The target was a FkbM methyltransferase domain-containing protein from Pseudomonadota.

Target sequence: MDALYARFIKPGDLVFDVGAHVGDRIRSFRRLGAHVVAAEPQPALFRTLTVLFGRDDAVTLVPSAVGRVAGTAPMMINLDNPTTSTLSRDFIEASRGAEGWEGQAWSQSLPVDVTTLDELISKHGSPSFIKLDVEGFEAEALAGLSHCVTALSFEFTTIQRAVGLASLERCTALGYTRFCAALGESQRLGEWLNASDVANWLMTLPHSANSGDIYARRD

Starting minibinder sequence: GDEELRRLQRQLRAIIKRGPPPQSPKAVRSAKFLMNEAEATGDPDKMQAILDVAAVLIAVLQQ

The predicted pose of the binder on its target:
């Protein structure tokens, strides 16, 4: 993890961790000497983040989702697997009947505050790196960004390739020109490609590949 | 406490050896992280708060 993020992050940098979950990325960014703004809307996960990071002055915890516009929205909660809780009803629909997604259920909804990446930048400064992992809400999060920061990453899934493509298209509109992917939890970056080559790669992945991350750089 | 920590560590190791379900890679990474944090903390209240979350993730992984 640290070896991967050291390619994007230097000591003293500001980093945004969007969808911080249990904070394993926060710990990695802090070992690299970054200051972290971490957004996590789920109250149980946010309490965990407060336990782990509440006394670290270099970590700012934001109890909000990140989306297109500020406000409030329902978050669909998977109580049995909180890693798949989402603001995306399309993500839930895409999981129905999908191989490898059997038994996933979103049995509750919770109103959560929504902020934007632009608002986070206005409050906390411009980051050198943004990590987006928001379970099908990546394109919505990117729609709330009007500045091309140095680098970012967003998750893709094979059940929602369209979200990955929309996220890539938004990155291109923001001025990102170079992309690479890491499949699953491998933390192994492929070669840096243009947007059309990464889009073709995403569209040709087998369903069993499941998920990964696309990394974008403006230069 | 320490007995719950060791029990959850054994369960997680067994899940990893067996090969977890395809949707579980984040849950496995998260559970590993939380178990390491629980073991490293010197605060019993922090340990219990961390173990409560880790137990939920490990229960999902056993299904």
């Amino acid at each position: 993890m640290d070896a991967l993020y050291a390619r994007f992050i230097k000591p003293g940098d500001l980093v945004f961790d969007v969808g911080a979950h249990v904070g394993d990325r926060i710990r990695s960014f802090r070992r690299l000497g970054a200051h972290v703004v971490a957004a996590e809307p789920q109250p149980a996960l946010f309490r965990t983040l407060t336990v782990l990071f509440g006394r670290d002055d270099a970590v700012t915890l934001v109890p909000s989702a990140v989306g297109r516009v500020a406000g409030t929205a329902p978050m669909m909660i998977n109580l049995d697997n909180p890693t798949t809780s989402t603001l995306s009803r399309d993500f839930i629909e895409a999981s129905r009947g999908a191989e490898g997604w059997e038994g996933q259920a979103w049995s509750q909804s919770l109103p959560v505050d929504v902020t934007t990446l632009d608002e986070l930048i206005s409050k906390h400064g411009s980051p050198s790196f943004i990590k987006l992992d928001v379970e099908g809400f990546e394109a919505e999060a990117l729609a709330g960004l009007s500045h091309c920061v140095t680098a970012l990453s967003f998750e893709f899934t094979t059940i929602q390739r369209a979200v990955g493509l929309a996220s890539l298209e938004r990155c291109t509109a923001l001025g990102y020109t170079r992309f690479c992917a890491a499949l699953g939890e491998s933390q192994r970056l492929g070669e840096w490609l243009n947007a059309s080559d990464v889009a073709n790669w995403l569209m040709t992945l087998p369903h069993s590949a499941n998920s990964g991350d696309i990394y974008a750089r403006r230069d | 406490g320490d007995e719950e920590l060791r029990r959850l560590q054994r369960q997680l190791r067994a899940i990893i050896k067996r090969g977890p379900p395809p949707q579980s890679p984040k849950a496995v990474r998260s559970a590993k992280f939380l178990m390491n944090e629980a073991e490293a903390t010197g605060d019993p209240d922090k340990m219990q708060a961390i173990l409560d979350v880790a137990a939920v993730l490990i229960a999902v992984l056993q299904q």

All structures were modelled, and all effects on binding were predicted from them rather than measured.

The first design carried P22L, in the binder's second helix, where Pro22 rested against target Gly100. Computed binding stayed about the same, so the starting sequence remained the current lead. Leucine left Gly100 and only grazed target Ser208 and Asn210, apparently finding little use for its larger nonpolar surface.

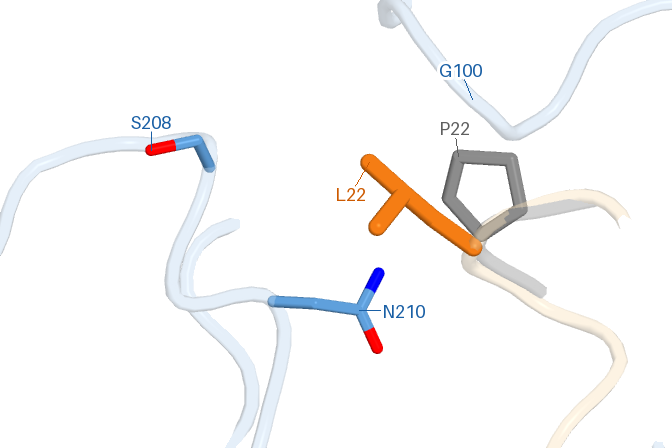
P22L is shown with the old side chain in gray, the new in orange, and target Gly100, Ser208 and Asn210 in blue. Each close-up shows one of several predicted models, with close polar atoms joined by dashes; the discussion ignores those that don't recur across predictions.

Q23L replaced a glutamine that hydrogen-bonded to the backbone of target Gly100 and lay against Trp101. There was no appreciable change in computed binding. Leucine contacted target Gly100, Trp101 and Gln104, and this packing may have offset the lost hydrogen bond.

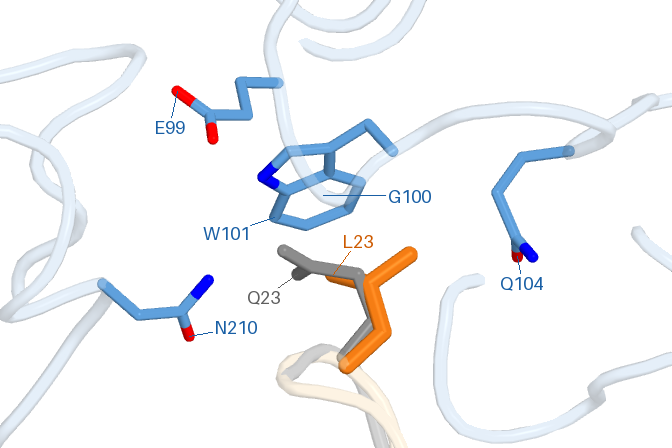
Q23L appears beside target Gly100, Trp101 and Gln104.

K26H/R29E altered two basic residues. Binder Lys26 formed salt bridges with target Asp133, Glu135 and Glu155, while Arg29 paired with target Asp24 and Glu185, near the like charge of the target's Arg25. Computed binding held level. His26 hydrogen-bonded to target Glu155 and Glu185, Glu29 lay against Glu185, and binder Gln23 lost its hydrogen bond. The new bonds may have compensated for the salt bridges, though the two replacements' effects could not be separated.

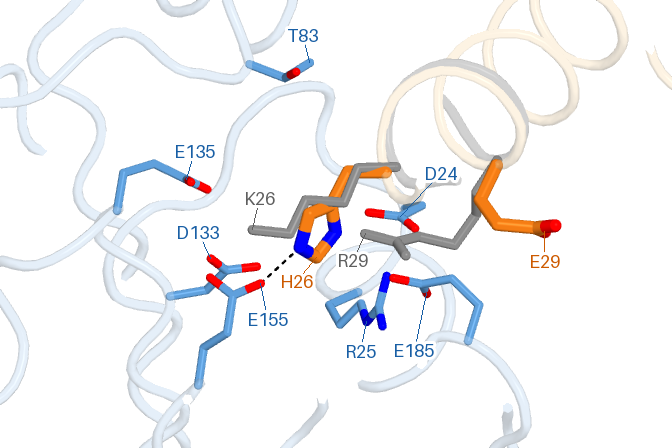
K26H/R29E is drawn with target Asp24, Asp133, Glu135, Glu155 and Glu185.

R29W exchanged the same arginine, with its bridges to target Asp24 and Glu185, for a large aromatic residue. This left computed binding essentially unchanged. Tryptophan packed against target Met1 and Asp24 and hydrogen-bonded to the latter, plausibly standing in for the charge pairs. Elsewhere, binder Gln23 lost its hydrogen bond and Lys46 approached the like charge of target Arg55.

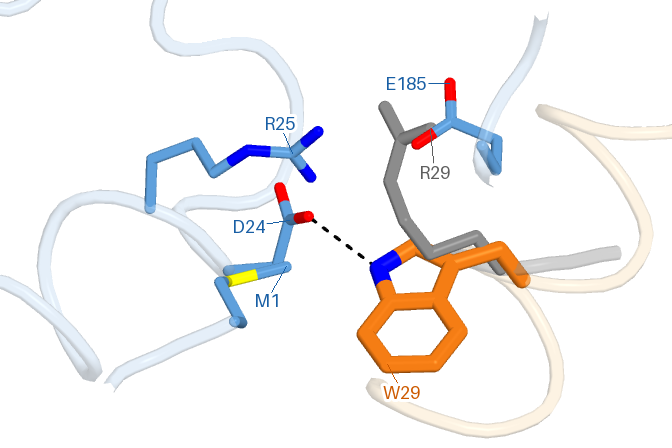
R29W is shown among target Met1, Asp24, Arg25 and Glu185.

P22S put a small polar residue where proline met target Gly100. Computed binding went neither up nor down. Serine kept that contact, suggesting that it did not require the proline ring.

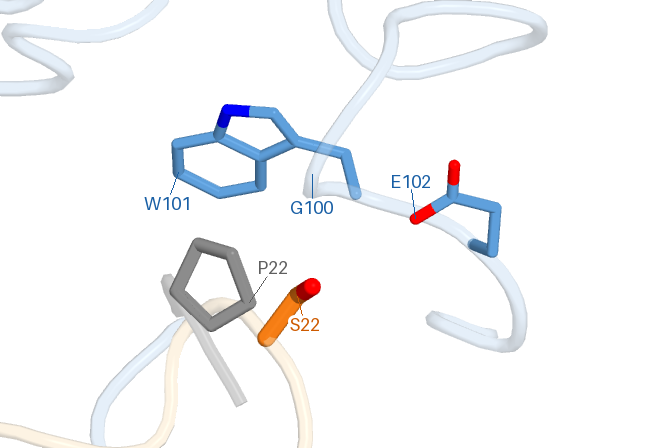
P22S appears with target Gly100, Trp101 and Glu102.

In P22N, the proline beside target Gly100 became asparagine. The design was comparable to the current lead in computed binding. Asn22 only brushed target Gly100 and Glu102, so this position seemed to contribute little with any of the residues tried.

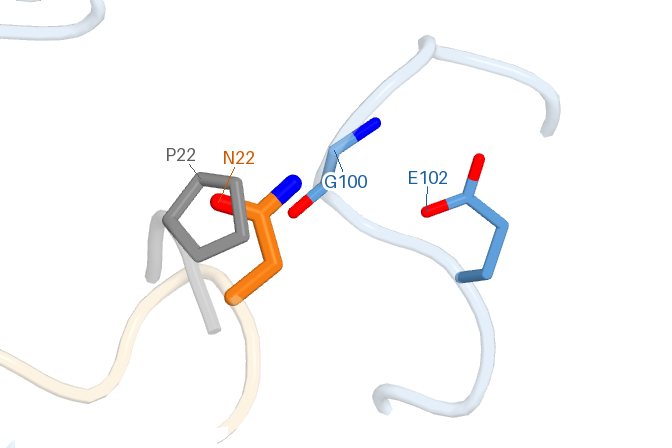
P22N is drawn near target Gly100 and Glu102.

I50A shortened a residue of the binder's third helix that lay against target Leu52. Computed binding went up, and this design became the current lead. Ala50 made no lasting target contact, but binder Val53 now reached target Thr48 and Arg29 packed against target Glu185. Binder Phe33 and Glu37 lost contact with Leu52, and Gln23 lost its hydrogen bond. Removing bulk may have let the helices settle differently, although the contacts alone did not explain the gain.

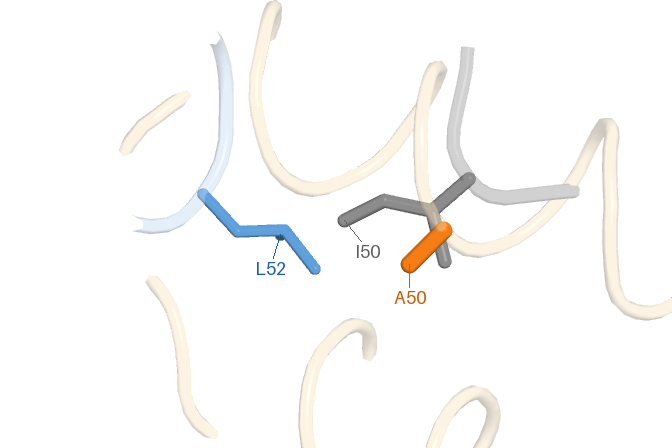
I50A is shown opposite target Leu52.

On that background, P25R replaced a second-helix proline that only skimmed target Glu185. Computed binding rose, and the replacement was carried forward. The new arginine touched target Glu185 and Ala209 lightly, while binder Pro22 and Gln23 gained packing against target Asn210 and Trp101, respectively. A positive charge near the glutamate may have helped, as may freeing the helix from proline's backbone constraint.

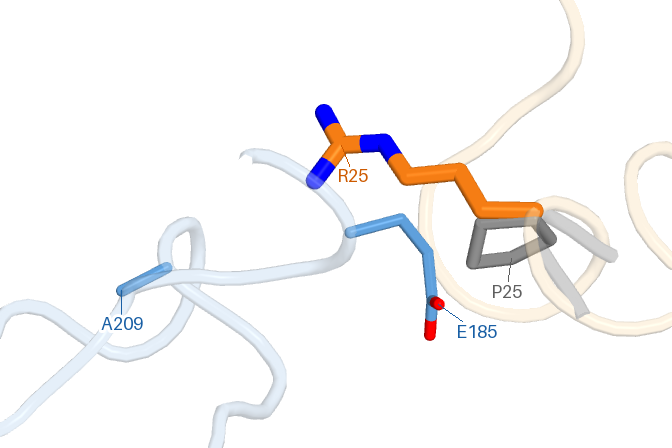
P25R appears beside target Glu185 and Ala209.

S24Y/V53F introduced aromatic rings at binder Ser24, which had no stable target contact, and Val53, which touched target Thr48. With computed binding about level, neither was kept. Tyr24 met target Asn81 and hydrogen-bonded to Gln104, Phe53 lay against target His21 and Val22, and binder Gln23 gained hydrogen bonds. However, binder Ala49 and Val60 parted from target Val51 and Asn81, respectively, perhaps cancelling those gains.

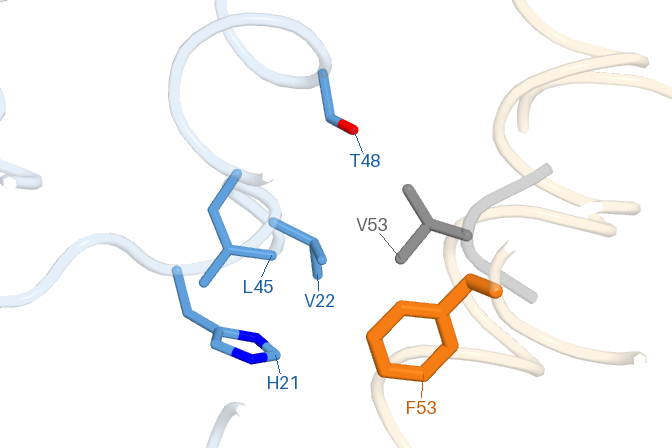
V53F is drawn with target His21, Val22, Leu45 and Thr48.

V53M/L57F enlarged two third-helix residues: Val53, against target Thr48, and Leu57, in marginal contact with target Thr83. The pair raised computed binding and joined I50A/P25R in the current lead. Met53 packed against target Ala44, Leu45 and Thr48, and Phe57 against target His21, Val22 and Thr83. Binder Lys26 gained contact with His21 but lost its bridge to target Glu155, and Val60 left target Asp80. Fuller coverage of this largely nonpolar surface probably explained the rise, though neither replacement could be credited alone.

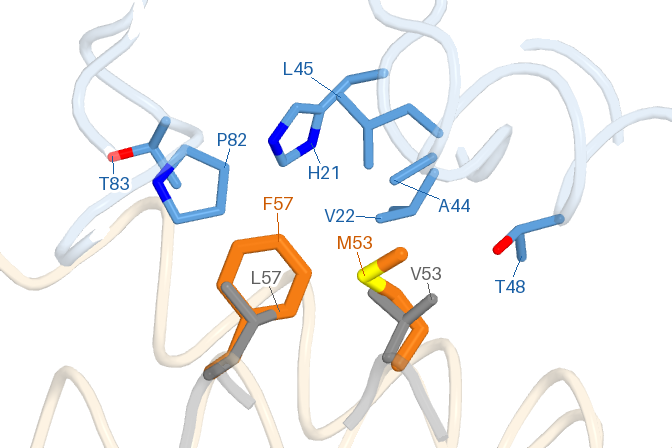
V53M/L57F is shown with target His21, Val22, Ala44, Leu45, Thr48 and Thr83.

Q23S shortened a glutamine that, in the current lead, hydrogen-bonded to target Gly100 and packed against it and Trp101. Computed binding hardly moved. Serine preserved both the bond to the backbone and the Trp101 contact, which may have sufficed. Binder Val60 regained target Asp80, while Lys26 left target His21.

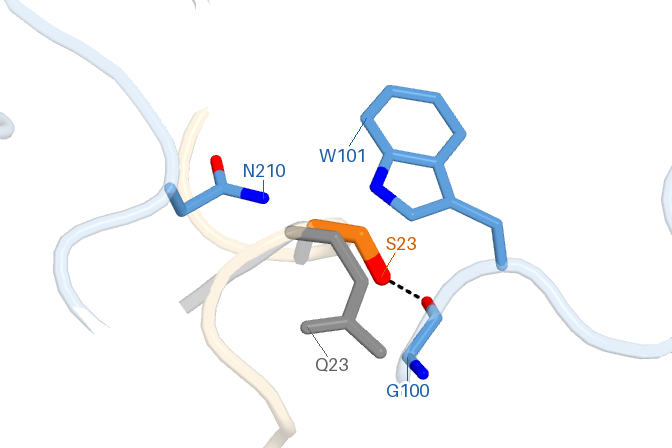
Q23S appears near target Gly100, Trp101 and Asn210.

R29H removed the arginine that bridged target Asp24 and Glu185. No clear shift in computed binding followed. Histidine hydrogen-bonded to Asp24, and binder Lys26 again left target His21. Being mostly neutral, histidine may have traded the salt bridges for less repulsion from the target's Arg25.

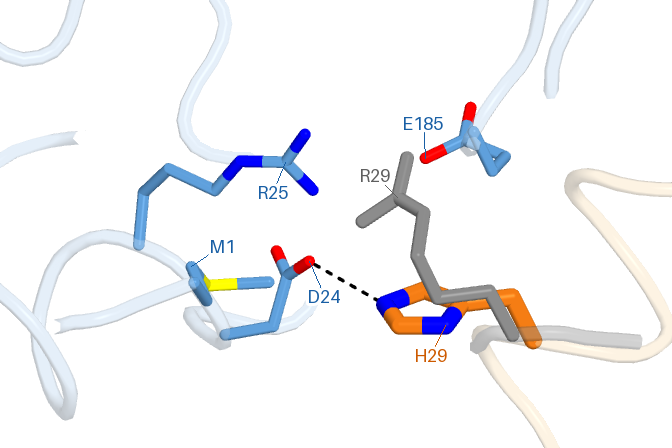
R29H is drawn among target Met1, Asp24, Arg25 and Glu185.

Q23E/D45E changed binder Gln23, the partner of target Gly100 and Trp101, together with Asp45, which grazed target Val51. Computed binding remained near that of the current lead. Glu23 still touched Gly100 but lost the hydrogen bond and sat near the like charge of target Glu102. Closer packing of Glu45 against Val51, and a restored bridge from binder Lys26 to target Glu155, may have balanced those costs.

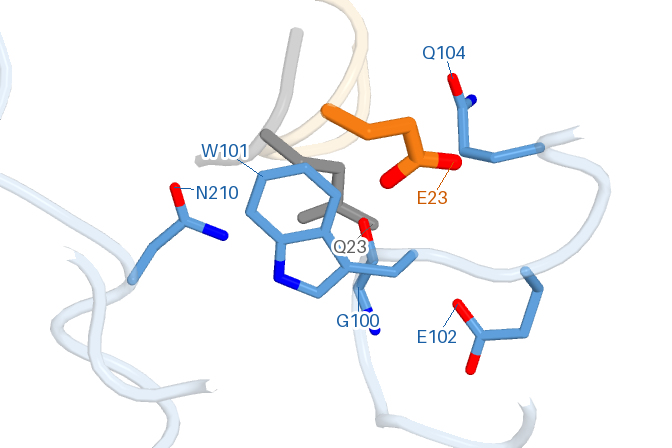
Q23E is shown beside target Gly100, Trp101 and Glu102.

V56E placed a charge where valine lightly touched target Pro82. Computed binding was largely unaffected. Glutamate found no consistent partner on the target, and its charge presumably stayed solvated at little cost.

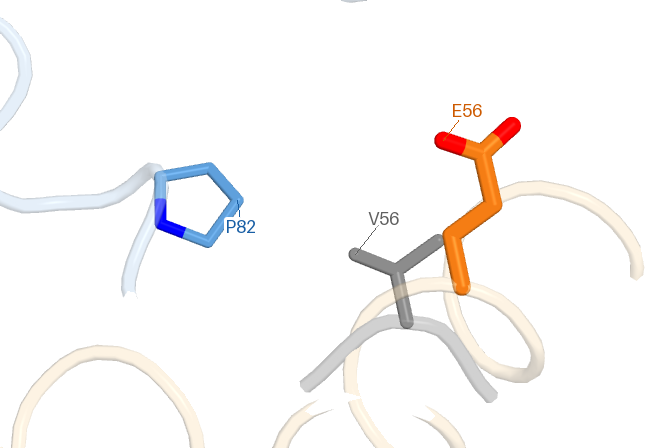
V56E appears opposite target Pro82.

M53F replaced the methionine lying along target Ala44, Leu45 and Thr48. Computed binding went down sharply, and methionine was retained. Phe53 kept Leu45 but exchanged the other two for target Val22. Binder Lys46 and Ala49 lost target Val51, although Phe33 and Glu37 regained target Leu52. Phenylalanine had been tolerated here alongside Tyr24 and Leu57, so the rigid ring may have fitted poorly once binder Phe57 occupied the neighbouring surface.

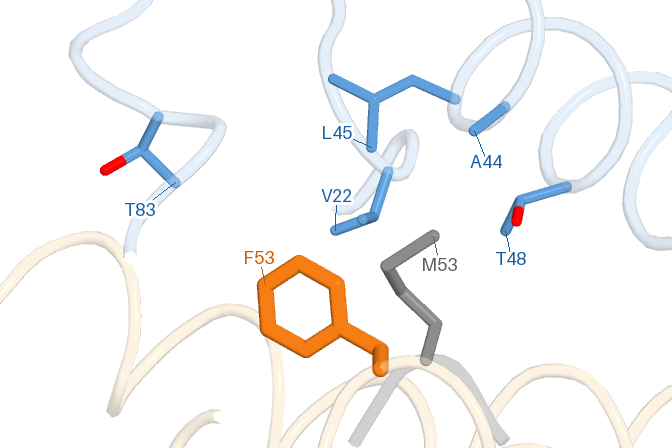
M53F is drawn with target Val22, Ala44, Leu45 and Thr48.

L34F enlarged a second-helix leucine that rested on target Val22. The result was a large fall in computed binding, and the replacement was dropped. Phe34 reached target Thr48 as well as Val22, but binder Ser30 lost its hydrogen bond to target His21, Lys26 no longer packed against that histidine, and Met53 left target Ala44. The ring probably crowded its neighbours out of place.

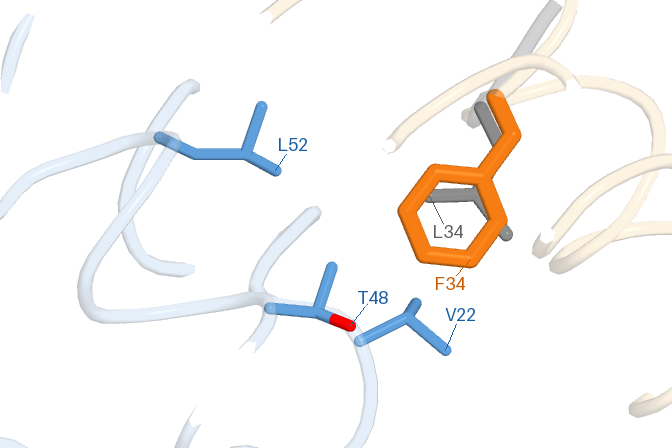
L34F is shown near target Val22, Thr48 and Leu52.

The best design overall carried P25R/I50A/V53M/L57F, and its computed binding was far above that of the start, with a confidently predicted interface.

Final sequence: GDEELRRLQRQLRAIIKRGPPPQSRKAVRSAKFLMNEAEATGDPDKMQAALDMAAVFIAVLQQ

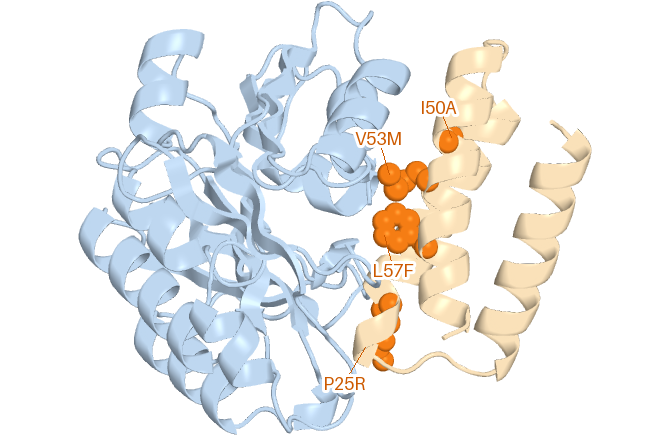
The whole final complex shows the target in pale blue, the binder in pale orange, and the side chains of P25R/I50A/V53M/L57F as orange spheres.

Taken together, the predictions favored closely fitted nonpolar side chains over target His21, Val22, Ala44, Leu45 and Thr48: flexible Met53 paired with aromatic Phe57, alongside Leu34. They also favored small alanine at binder position 50, and arginine over proline at 25. Binder Ser30 hydrogen-bonded to target His21, Phe33 covered target Val22 through Asp24, and Glu37 and Asp43 paired with target Arg27 and Arg55, respectively, although these binder positions were never varied.

Binder Lys26 and Arg29 complemented the target's acidic residues, yet alternatives that hydrogen-bonded to acidic groups gave similar computed binding. Positions 22, 23 and 56 likewise tolerated the replacements tried. What the predictions disfavored was phenylalanine at 34 or 53 with Phe57 already present, where each added ring made new contacts at the expense of those around it.